How does an antibody grip a surface that is part grease, part acid and part exposed backbone? This site on a putative glutaredoxin from Stutzerimonas stutzeri combines all three across its helices, strands and loops. A binder has to cover the hydrophobic side chains without leaving their polar neighbours stripped of water and short of partners.

The target sequence: MTFVVYGTAACANCKALVSMAKARGIEPVYHLIDSDPALYDQFRELADLNFGLGATVQLPFVVVTGKDVSSVHTGIQGGMEALKFYQSIKE

The starting antibody Fv: VH: EVQLLESGGGLVQPGGSLRLTCATSGFKISYNGMSWVRQAPGKGLEWVSSYGQLGSNTYYADSVKGRFTISRDNSKSTLSLHMNSLRAEDSALYFCAKASPAVPTPALFGSWGQGTLVTVSS VL: DIQMTQSPSTLSASVGDRVTITCRASQSISRLLAWYQQKPGKAPKLLIYTASKLQSGVPSRFSGSGSGTEFTLTISSLQPDDFATYYCQHLGKNTVTFGQGTKVEIK

Co-folded model of the target and the binder:
């Protein structure tokens, strides 16, 4: 299972979500999309897929992947729902 | 293992109704996007409807909007397609499909049932 | 609406041939495209997602490429198991469209 957070260096909500995940014993993968063009391209493809080509989306942008499931969550409220979802799908 | 089994197909007159059911096992139905895709005899694939993961968002092809209703019963692990006002062009093999976890979209059909045949005769 | 057009509609080939199937989108879809294989009397099977990523369990002789409006599925050395109909599909948010299909049949 993975908990991936796409964010930027200035995103306070992204950092807060990463901290909340760690406090729950989750090892999040934090991708800085403002510093790595390849990570930006990954993020952009997922955003286009879920919200439409070129759509503006909120950060944090969270991808939860488990056994036979994956989901996208956006914004701090979506990130908190992603933490709840991650814990509910334990392998 | 993931299993999908469609049922409820049959012969129906134009203007009639049918309810298709997809029985699922090997995954939690609410965690995945679920879809119906149909194929008329000798023709290609045509997406019909999708039920989004986690929530209650539903999507329909323009050709079936207002006539078909997709629903999900989490406790029975079933997906249903309620078809009303059936037309000859709705005749097809109807497949149930489960979204692939490879990317988080209901539109990537990773697992498919064998299909159930609907024939709308004039 | 985004329309997906496949070419050719039918392709005759022999075992061992390199086979290329093309899919064109009516407007740019970035890399949001999948390929499926369907054998007679069977359900479709996912081969390639997001233009070029190979689905688990699919033989490495299958590959996909393209971005924007032009996409290809390539079978590097056709095997007897590969005679089938192939469909491309736009991975749309609210709507899904398939190409009309390409039948690969024995020469």
């Amino acid at each position: 299972m993975t908990f991936v957070v796409y964010g930027t260096a200035a995103c306070a909500n992204c950092k807060a979500l990463v901290s909340m995940a760690k406090a729950r014993g989750i090892e999040p993968v934090y991708h800085l999309i403002d510093s790595d063009p390849a990570l930006y391209d990954q993020f952009r493809e997922l955003a286009d897929l879920n919200f439409g080509l070129g759509a503006t989306v909120q950060l944090p942008f969270v991808v939860v992947t488990g056994k036979d499931v994956s989901s996208v969550h956006t914004g701090i409220q979506g990130g908190m729902e992603a933490l709840k979802f991650y814990q509910s799908i334990k392998e | 293992e993931v299993q999908l089994l469609e049922s409820g197909g049959g012969l129906v007159q134009p203007g009639g109704s049918l309810r298709l059911t997809c029985a699922t096992s090997g995954f939690k139905i609410s965690y995945n996007g679920m879809s119906w895709v149909r194929q008329a005899p000798g023709k290609g694939l045509e997406w019909v409807s999708s039920y989004g993961q986690l929530g209650s968002n539903t999507y329909y092809a323009d050709s079936v909007k207002g006539r078909f209703t997709i629903s999900r019963d989490n406790s029975k692990s079933t997906l249903s397609l309620h078809m009303n006002s059936l037309r000859a062009e709705d005749s097809a093999l109807y497949f149930c499909a489960k979204a692939s976890p490879a990317v988080p979209t209901p539109a990537l059909f990773g697992s498919w049932g064998q299909g159930t045949l609907v024939t709308v005769s004039s | 609406d985004i329309q997906m057009t496949q070419s050719p509609s039918t392709l005759s080939a022999s075992v061992g041939d390199r086979v290329t199937i093309t899919c064109r989108a009516s407007q740019s879809i970035s890399r949001l495209l999948a390929w499926y294989q369907q054998k007679p009397g069977k359900a479709p099977k996912l081969l390639i997602y997001t233009a070029s990523k190979l689905q688990s369990g699919v033989p490495s002789r299958f590959s996909g490429s393209g971005s924007g409006t032009e996409f290809t599925l390539t079978i590097s050395s056709l095997q007897p198991d590969d005679f089938a109909t192939y469909y491309c599909q736009h991975l749309g948010k609210n709507t899904v469209t398939f190409g009309q299909g390409t039948k690969v049949e024995i020469k």

None of these antibodies has been made or assayed, so structures and outcomes alike are computed. Numbering runs sequentially along each chain. Antibody residues carry a VH or VL label, and unlabelled residues belong to the target. Each mutant builds on the current lead, initially the starting Fv.

Relative to that lead, VL S30F with VL K93Q makes a poorer predicted binder. VL Phe30 in CDR-L1 gains contact with Glu45, but VL Gln93 in CDR-L3 only brushes Asn50, which the lysine packed against. VH Tyr31 also loses its hydrogen bond to the Ser88 side chain. Either mutation could be responsible, and neither is kept.

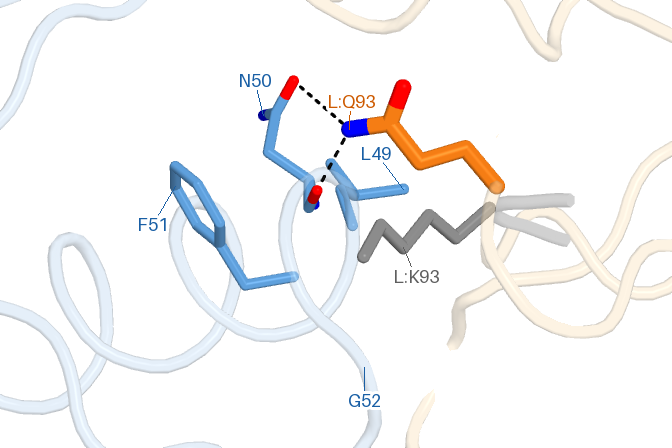
VL K93Q near Leu49, Asn50 and Phe51, with the old side chain gray, the new one orange and target residues blue. Here and below, any dashes link polar atoms that lie close in one sampled model; the text goes by what most predictions agree on, which may be fewer bonds.

With VH Y31L and VL L91M, the modelled interaction is undermined. In CDR-H1, leucine still covers Val69, Phe85 and Ile89, but cannot make tyrosine's hydrogen bonds to Ser88. VL Met91 rests on Leu49 as its predecessor did. The cost could lie in the missing bonds or the more flexible methionine, and the pair is dropped.

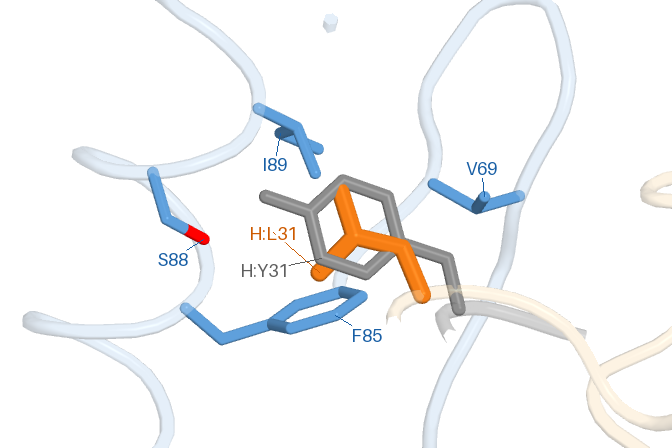
VH Y31L beside Val69, Phe85, Ser88 and Ile89.

The thing to know about VL T50R is that it weakens predicted binding. Where threonine grazed Glu45, the CDR-L2 arginine forms a salt bridge, and VL Leu32 reaches the glutamate too. However, VL Arg31 loses its own bridge to Glu45, and VH Tyr31 its bond to the Ser88 side chain. The new charge seems merely to displace an existing partner.

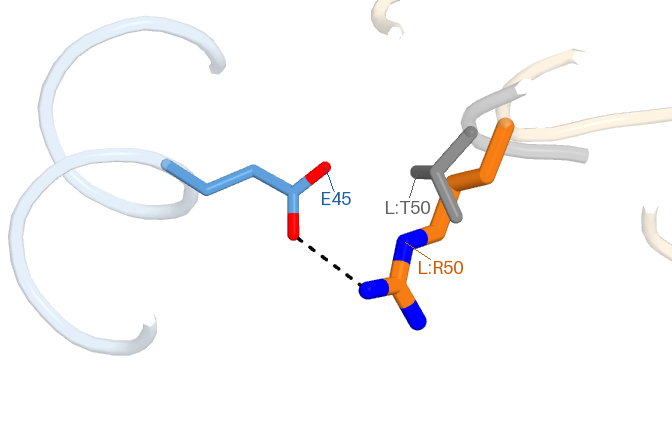
VL T50R beside Glu45.

Against this target, the VL I29Y mutant is expected to bind worse than the current lead. Tyrosine settles on Leu53, a loop residue that isoleucine hardly reached, and VH Asn32 gains a hydrogen bond to the Asp68 backbone. These gains apparently fail to offset losing the VL Arg31 salt bridge and the bond from VH Tyr31 to the Ser88 side chain.

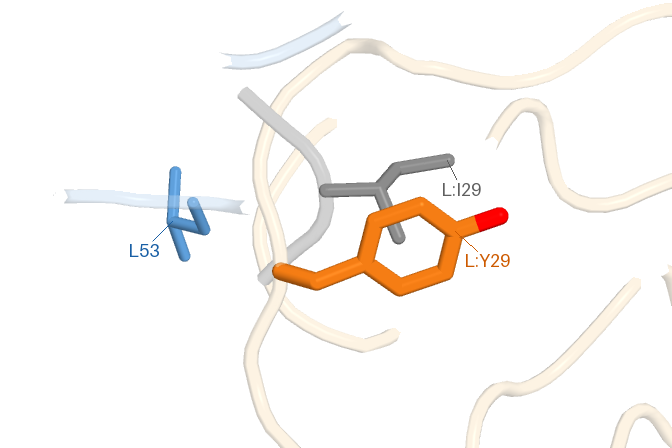
VL I29Y beside Leu53.

Carrying VL R31S, the antibody is predicted to attach less firmly. Short, neutral serine cannot maintain the salt bridge to Glu45. VL Lys53 takes over the pairing and VL Leu32 picks up Leu53, but the original arginine appears to suit this helix better, and it stays.

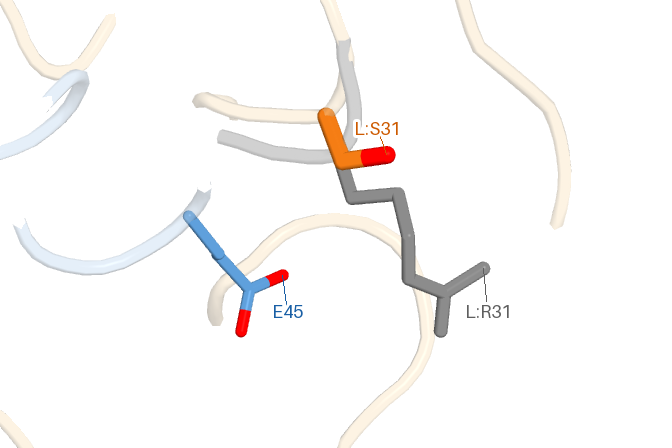
VL R31S beside Glu45.

As a variant of the current lead, VH N32W is a far weaker binder in the calculations. Asparagine sits lightly against Asp68 and Val69, while the tryptophan mutant cannot be placed reliably on the target. The indole may be too bulky, though there are no dependable contacts to confirm this.

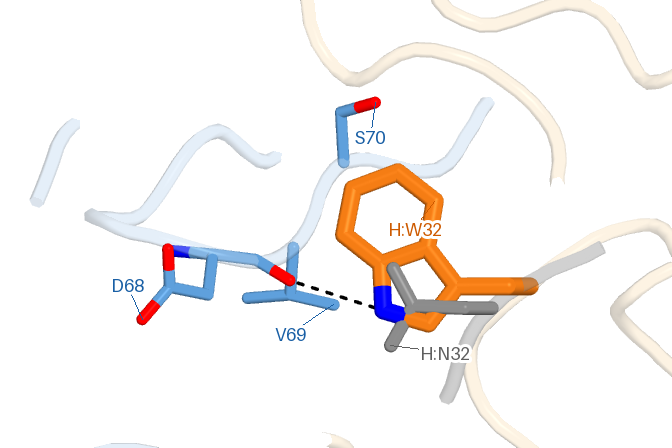
VH N32W near Asp68, Val69 and Ser70.

Compared with the current lead, VH P104G gives a poorer predicted binder. This CDR-H3 proline nestles between Leu46 on a helix and Ser70, Ser71 and Val72 on a strand, while its backbone hydrogen-bonds to Asn50. Glycine retains only glancing contacts. Removing the ring probably both empties a hollow and loosens the loop.

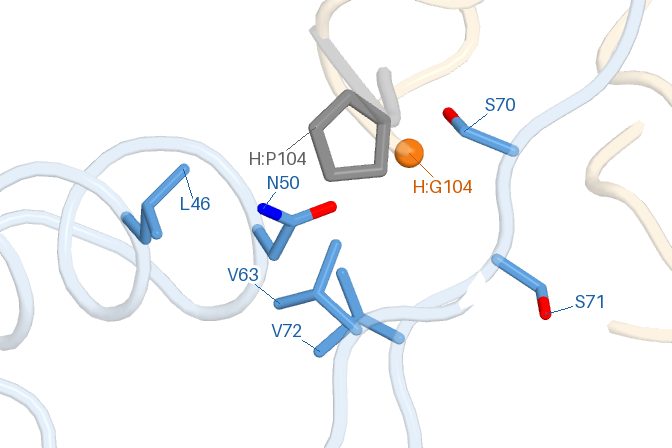
VH P104G among Leu46, Asn50, Ser70, Ser71 and Val72.

Due to VH K98H, the computed interaction suffers. The CDR-H3 lysine forms a salt bridge with Asp68, whereas histidine, shorter and mostly uncharged, finds no lasting contact. VH Asn32 gains a bond to the Asp68 backbone, but VH Tyr31 loses its bond to the Ser88 side chain. The starting Fv remains the lead.

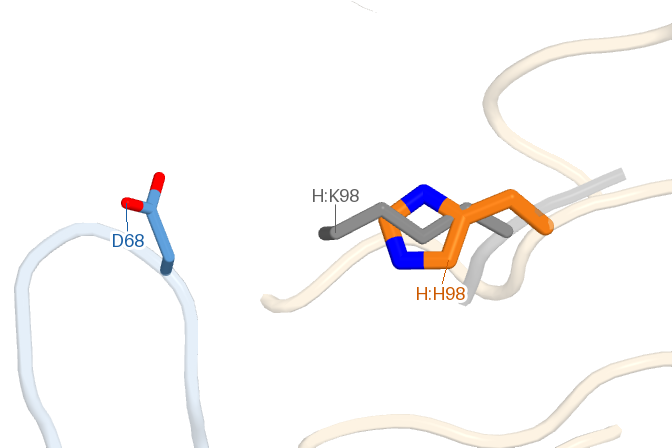
VH K98H beside Asp68.

The point about VH Y31L with VH L54F is that it strengthens the predicted interaction. In CDR-H2, leucine reached only Phe85, while the broader phenylalanine also lies against Ser71 and His73. VH Leu31 keeps Phe85 and Ile89 but gives up Val69 and the Ser88 bonds. Meanwhile, VH Asn32 closes on Val69 and VH Lys98 bonds to the Asp68 backbone. Since VH Y31L appeared earlier in a losing pair, the new ring is the likelier source of the gain, though it is never tried alone. Both mutations enter the lead.

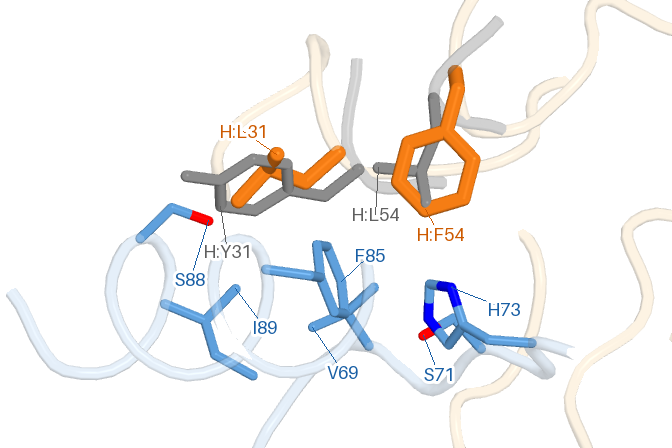
VH Y31L and VH L54F with Val69, Ser71, His73, Phe85, Ser88 and Ile89.

The mutant combining VH L31K, VH P101V, VH P104R and VL L91R is expected to bind far worse than the current lead. No trustworthy complex emerges. Plausibly, charges are unwelcome where nonpolar side chains covered Phe85, Val72 and Leu49, and replacing both prolines may unsettle CDR-H3. All four are discarded.

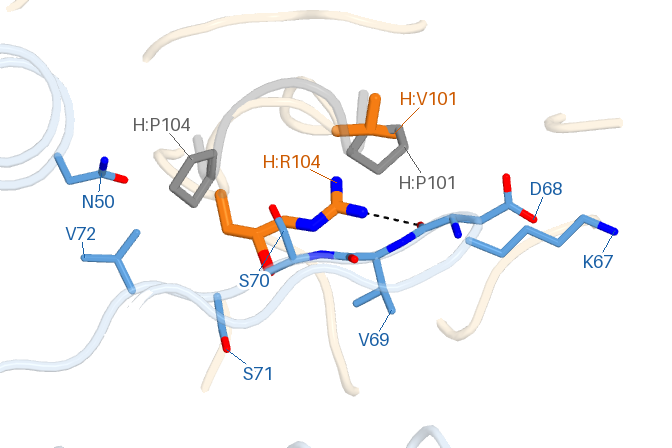
VH P104R and VH P101V near Asn50 and the stretch from Lys67 to Val72.

With VH N32H alone, the antibody is predicted to hold on less firmly. Histidine adds contact with Asp68 while keeping Val69. Elsewhere, VH Lys98 loses its bond to the Asp68 backbone, VH Val103 its backbone bond to Ser70, and VL Lys93 its packing against Asn50. In this setting, the local gain seems to disturb the wider fit.

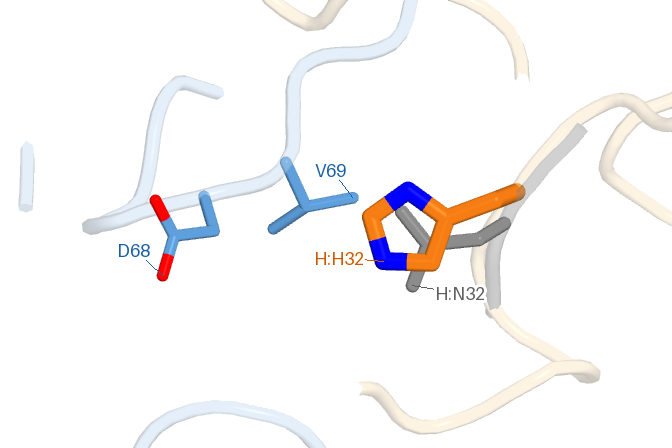
VH N32H beside Asp68 and Val69.

As a variant of the current lead, VH L31I is a stronger predicted binder. Isoleucine keeps Phe85 and trades Ile89 for Val69. Leucine and isoleucine are isomers, so shape is the likely explanation: branching nearer the backbone may fit better between this helix and strand. This mutant becomes the lead.

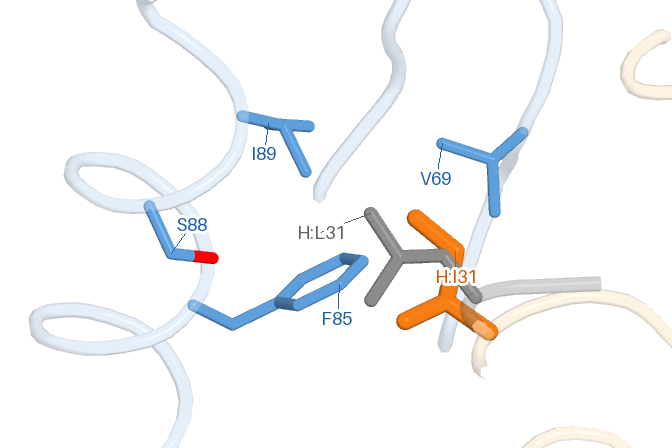
VH L31I among Val69, Phe85, Ser88 and Ile89.

Relative to that lead, VH I31L, VL S30W, VL L32K and VL K93W together make a much poorer modelled binder. Its placement is too uncertain to read contacts from. The set reverses the isoleucine gain, puts a charge where VL Leu32 met Asp48 and Leu49, and adds bulky rings, one replacing the lysine against Asn50 and Phe51. Any of these could contribute.

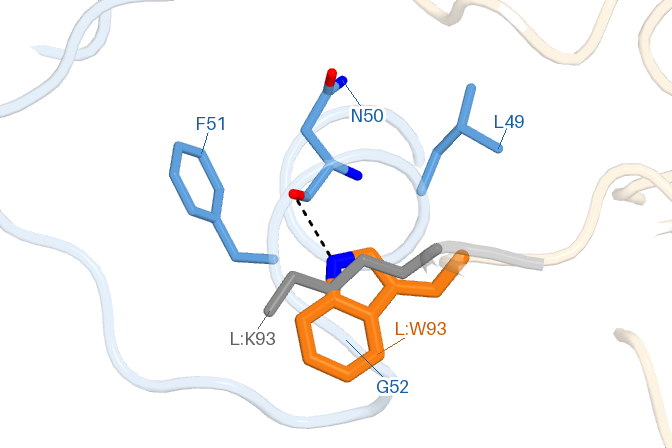
VL K93W near Leu49, Asn50, Phe51 and Gly52.

Due to VH N32T, VH P101H, VH P104L and VL L32V, the predicted interaction is severely undermined. Again, no reliable arrangement is found. The prolines supplied packing from Asp68 to Val72 and backbone bonds to Ser70 and Asn50, making their replacement a reasonable but unproven suspect.

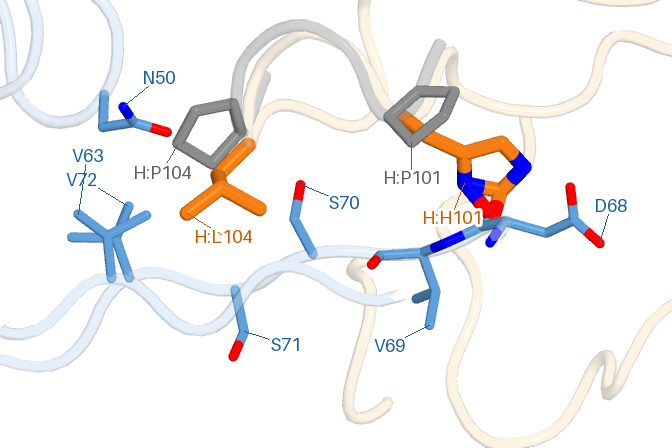
VH P104L and VH P101H near Asn50 and the stretch from Asp68 to Val72.

What matters about VH I31L, VH N32H, VH P101T and VL K93R is that together they sharply weaken computed binding. VH His32 and VL Arg93 gain hydrogen bonds to the backbones of Asp68 and Asn50, respectively. Yet VH Thr101 and VH Val103 both lack the former backbone bonds to Ser70, VH Leu31 lets go of Val69, and VH Lys98 loses its bond to the Asp68 backbone. The looser hold on the strand may outweigh the additions, and the lead is unchanged.

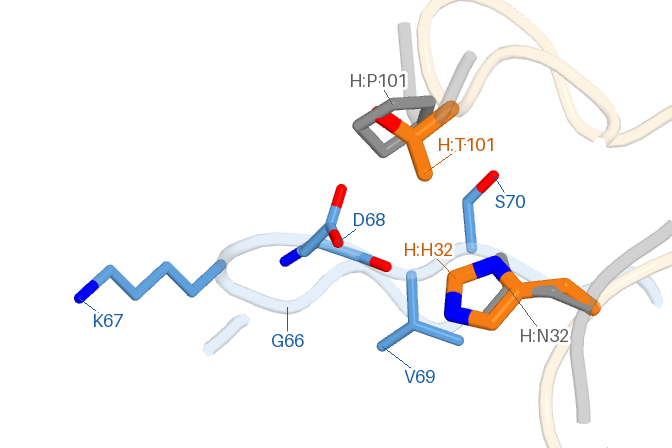
VH P101T and VH N32H near Asp68, Val69 and Ser70.

The mutant combining VH I31W, VH N32H, VH G55D and VH P106R is expected to bind better than the current lead. VH Trp31 leaves Val69 and spreads across Phe85, Ser88 and Ile89, while VH His32 covers Val69. That division of labour might explain why histidine is tolerated here, although VH Lys98 again loses its bond to the Asp68 backbone. VH positions 55 and 106 have no persistent target contact before or after, so contacts cannot explain any part they play. All four are kept, with no individual credit.

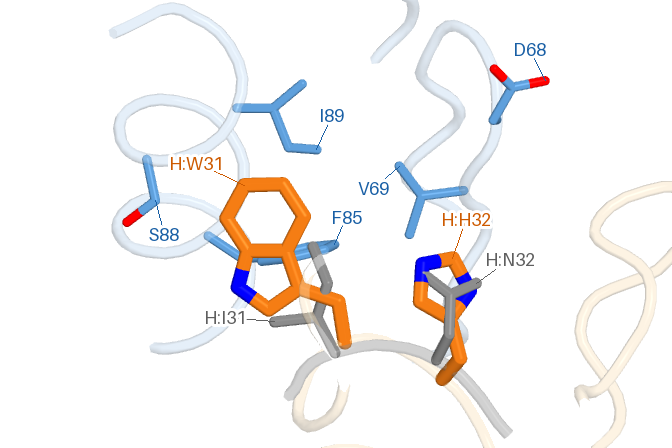
VH I31W and VH N32H with Asp68, Val69, Phe85, Ser88 and Ile89.

This is the best design overall, predicted to bind far better than the start. Its net changes are Y31W, N32H, L54F, G55D and P106R, all in VH.

The final sequence: VH: EVQLLESGGGLVQPGGSLRLTCATSGFKISWHGMSWVRQAPGKGLEWVSSYGQFDSNTYYADSVKGRFTISRDNSKSTLSLHMNSLRAEDSALYFCAKASPAVPTRALFGSWGQGTLVTVSS VL: DIQMTQSPSTLSASVGDRVTITCRASQSISRLLAWYQQKPGKAPKLLIYTASKLQSGVPSRFSGSGSGTEFTLTISSLQPDDFATYYCQHLGKNTVTFGQGTKVEIK

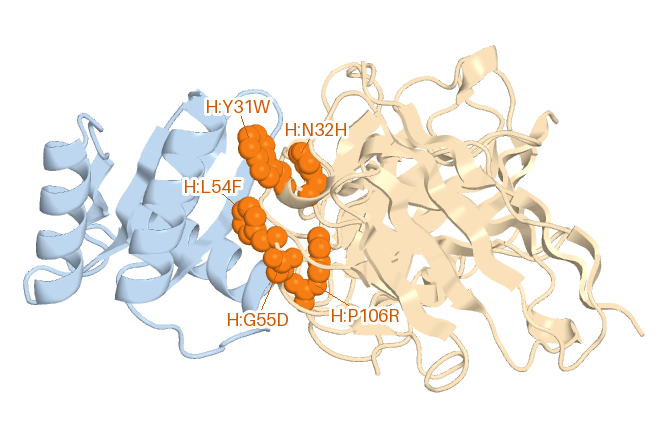
The final complex, with the target pale blue, the antibody pale orange and side chains that differ from the start as orange spheres.

The predictions favor broad hydrophobic cover around Phe85, with phenylalanine at VH 54 reaching Ser71 and His73. At VH 31, isoleucine beats leucine, and tryptophan features in the best combination. In the centre, they favor VH Pro101 and VH Pro104 for compact packing and backbone bonds to Ser70 and Asn50, alongside VH Gln53 bonding to the Ser70 backbone. Leu49 keeps an uncharged cover of VH Val103, VH Thr105, VL Leu32 and VL Leu91, while Glu45 pairs with VL Arg31. Lysine is preferred to histidine at VH 98, although its salt bridge is not among the final contacts.

The predictions argue against a competing arginine near Glu45, tryptophan at VH 32, histidine there on its own, and combinations that replace the central prolines or put charges on hydrophobic contacts. On this surface, a new contact is worth having only if it repays whatever it displaces.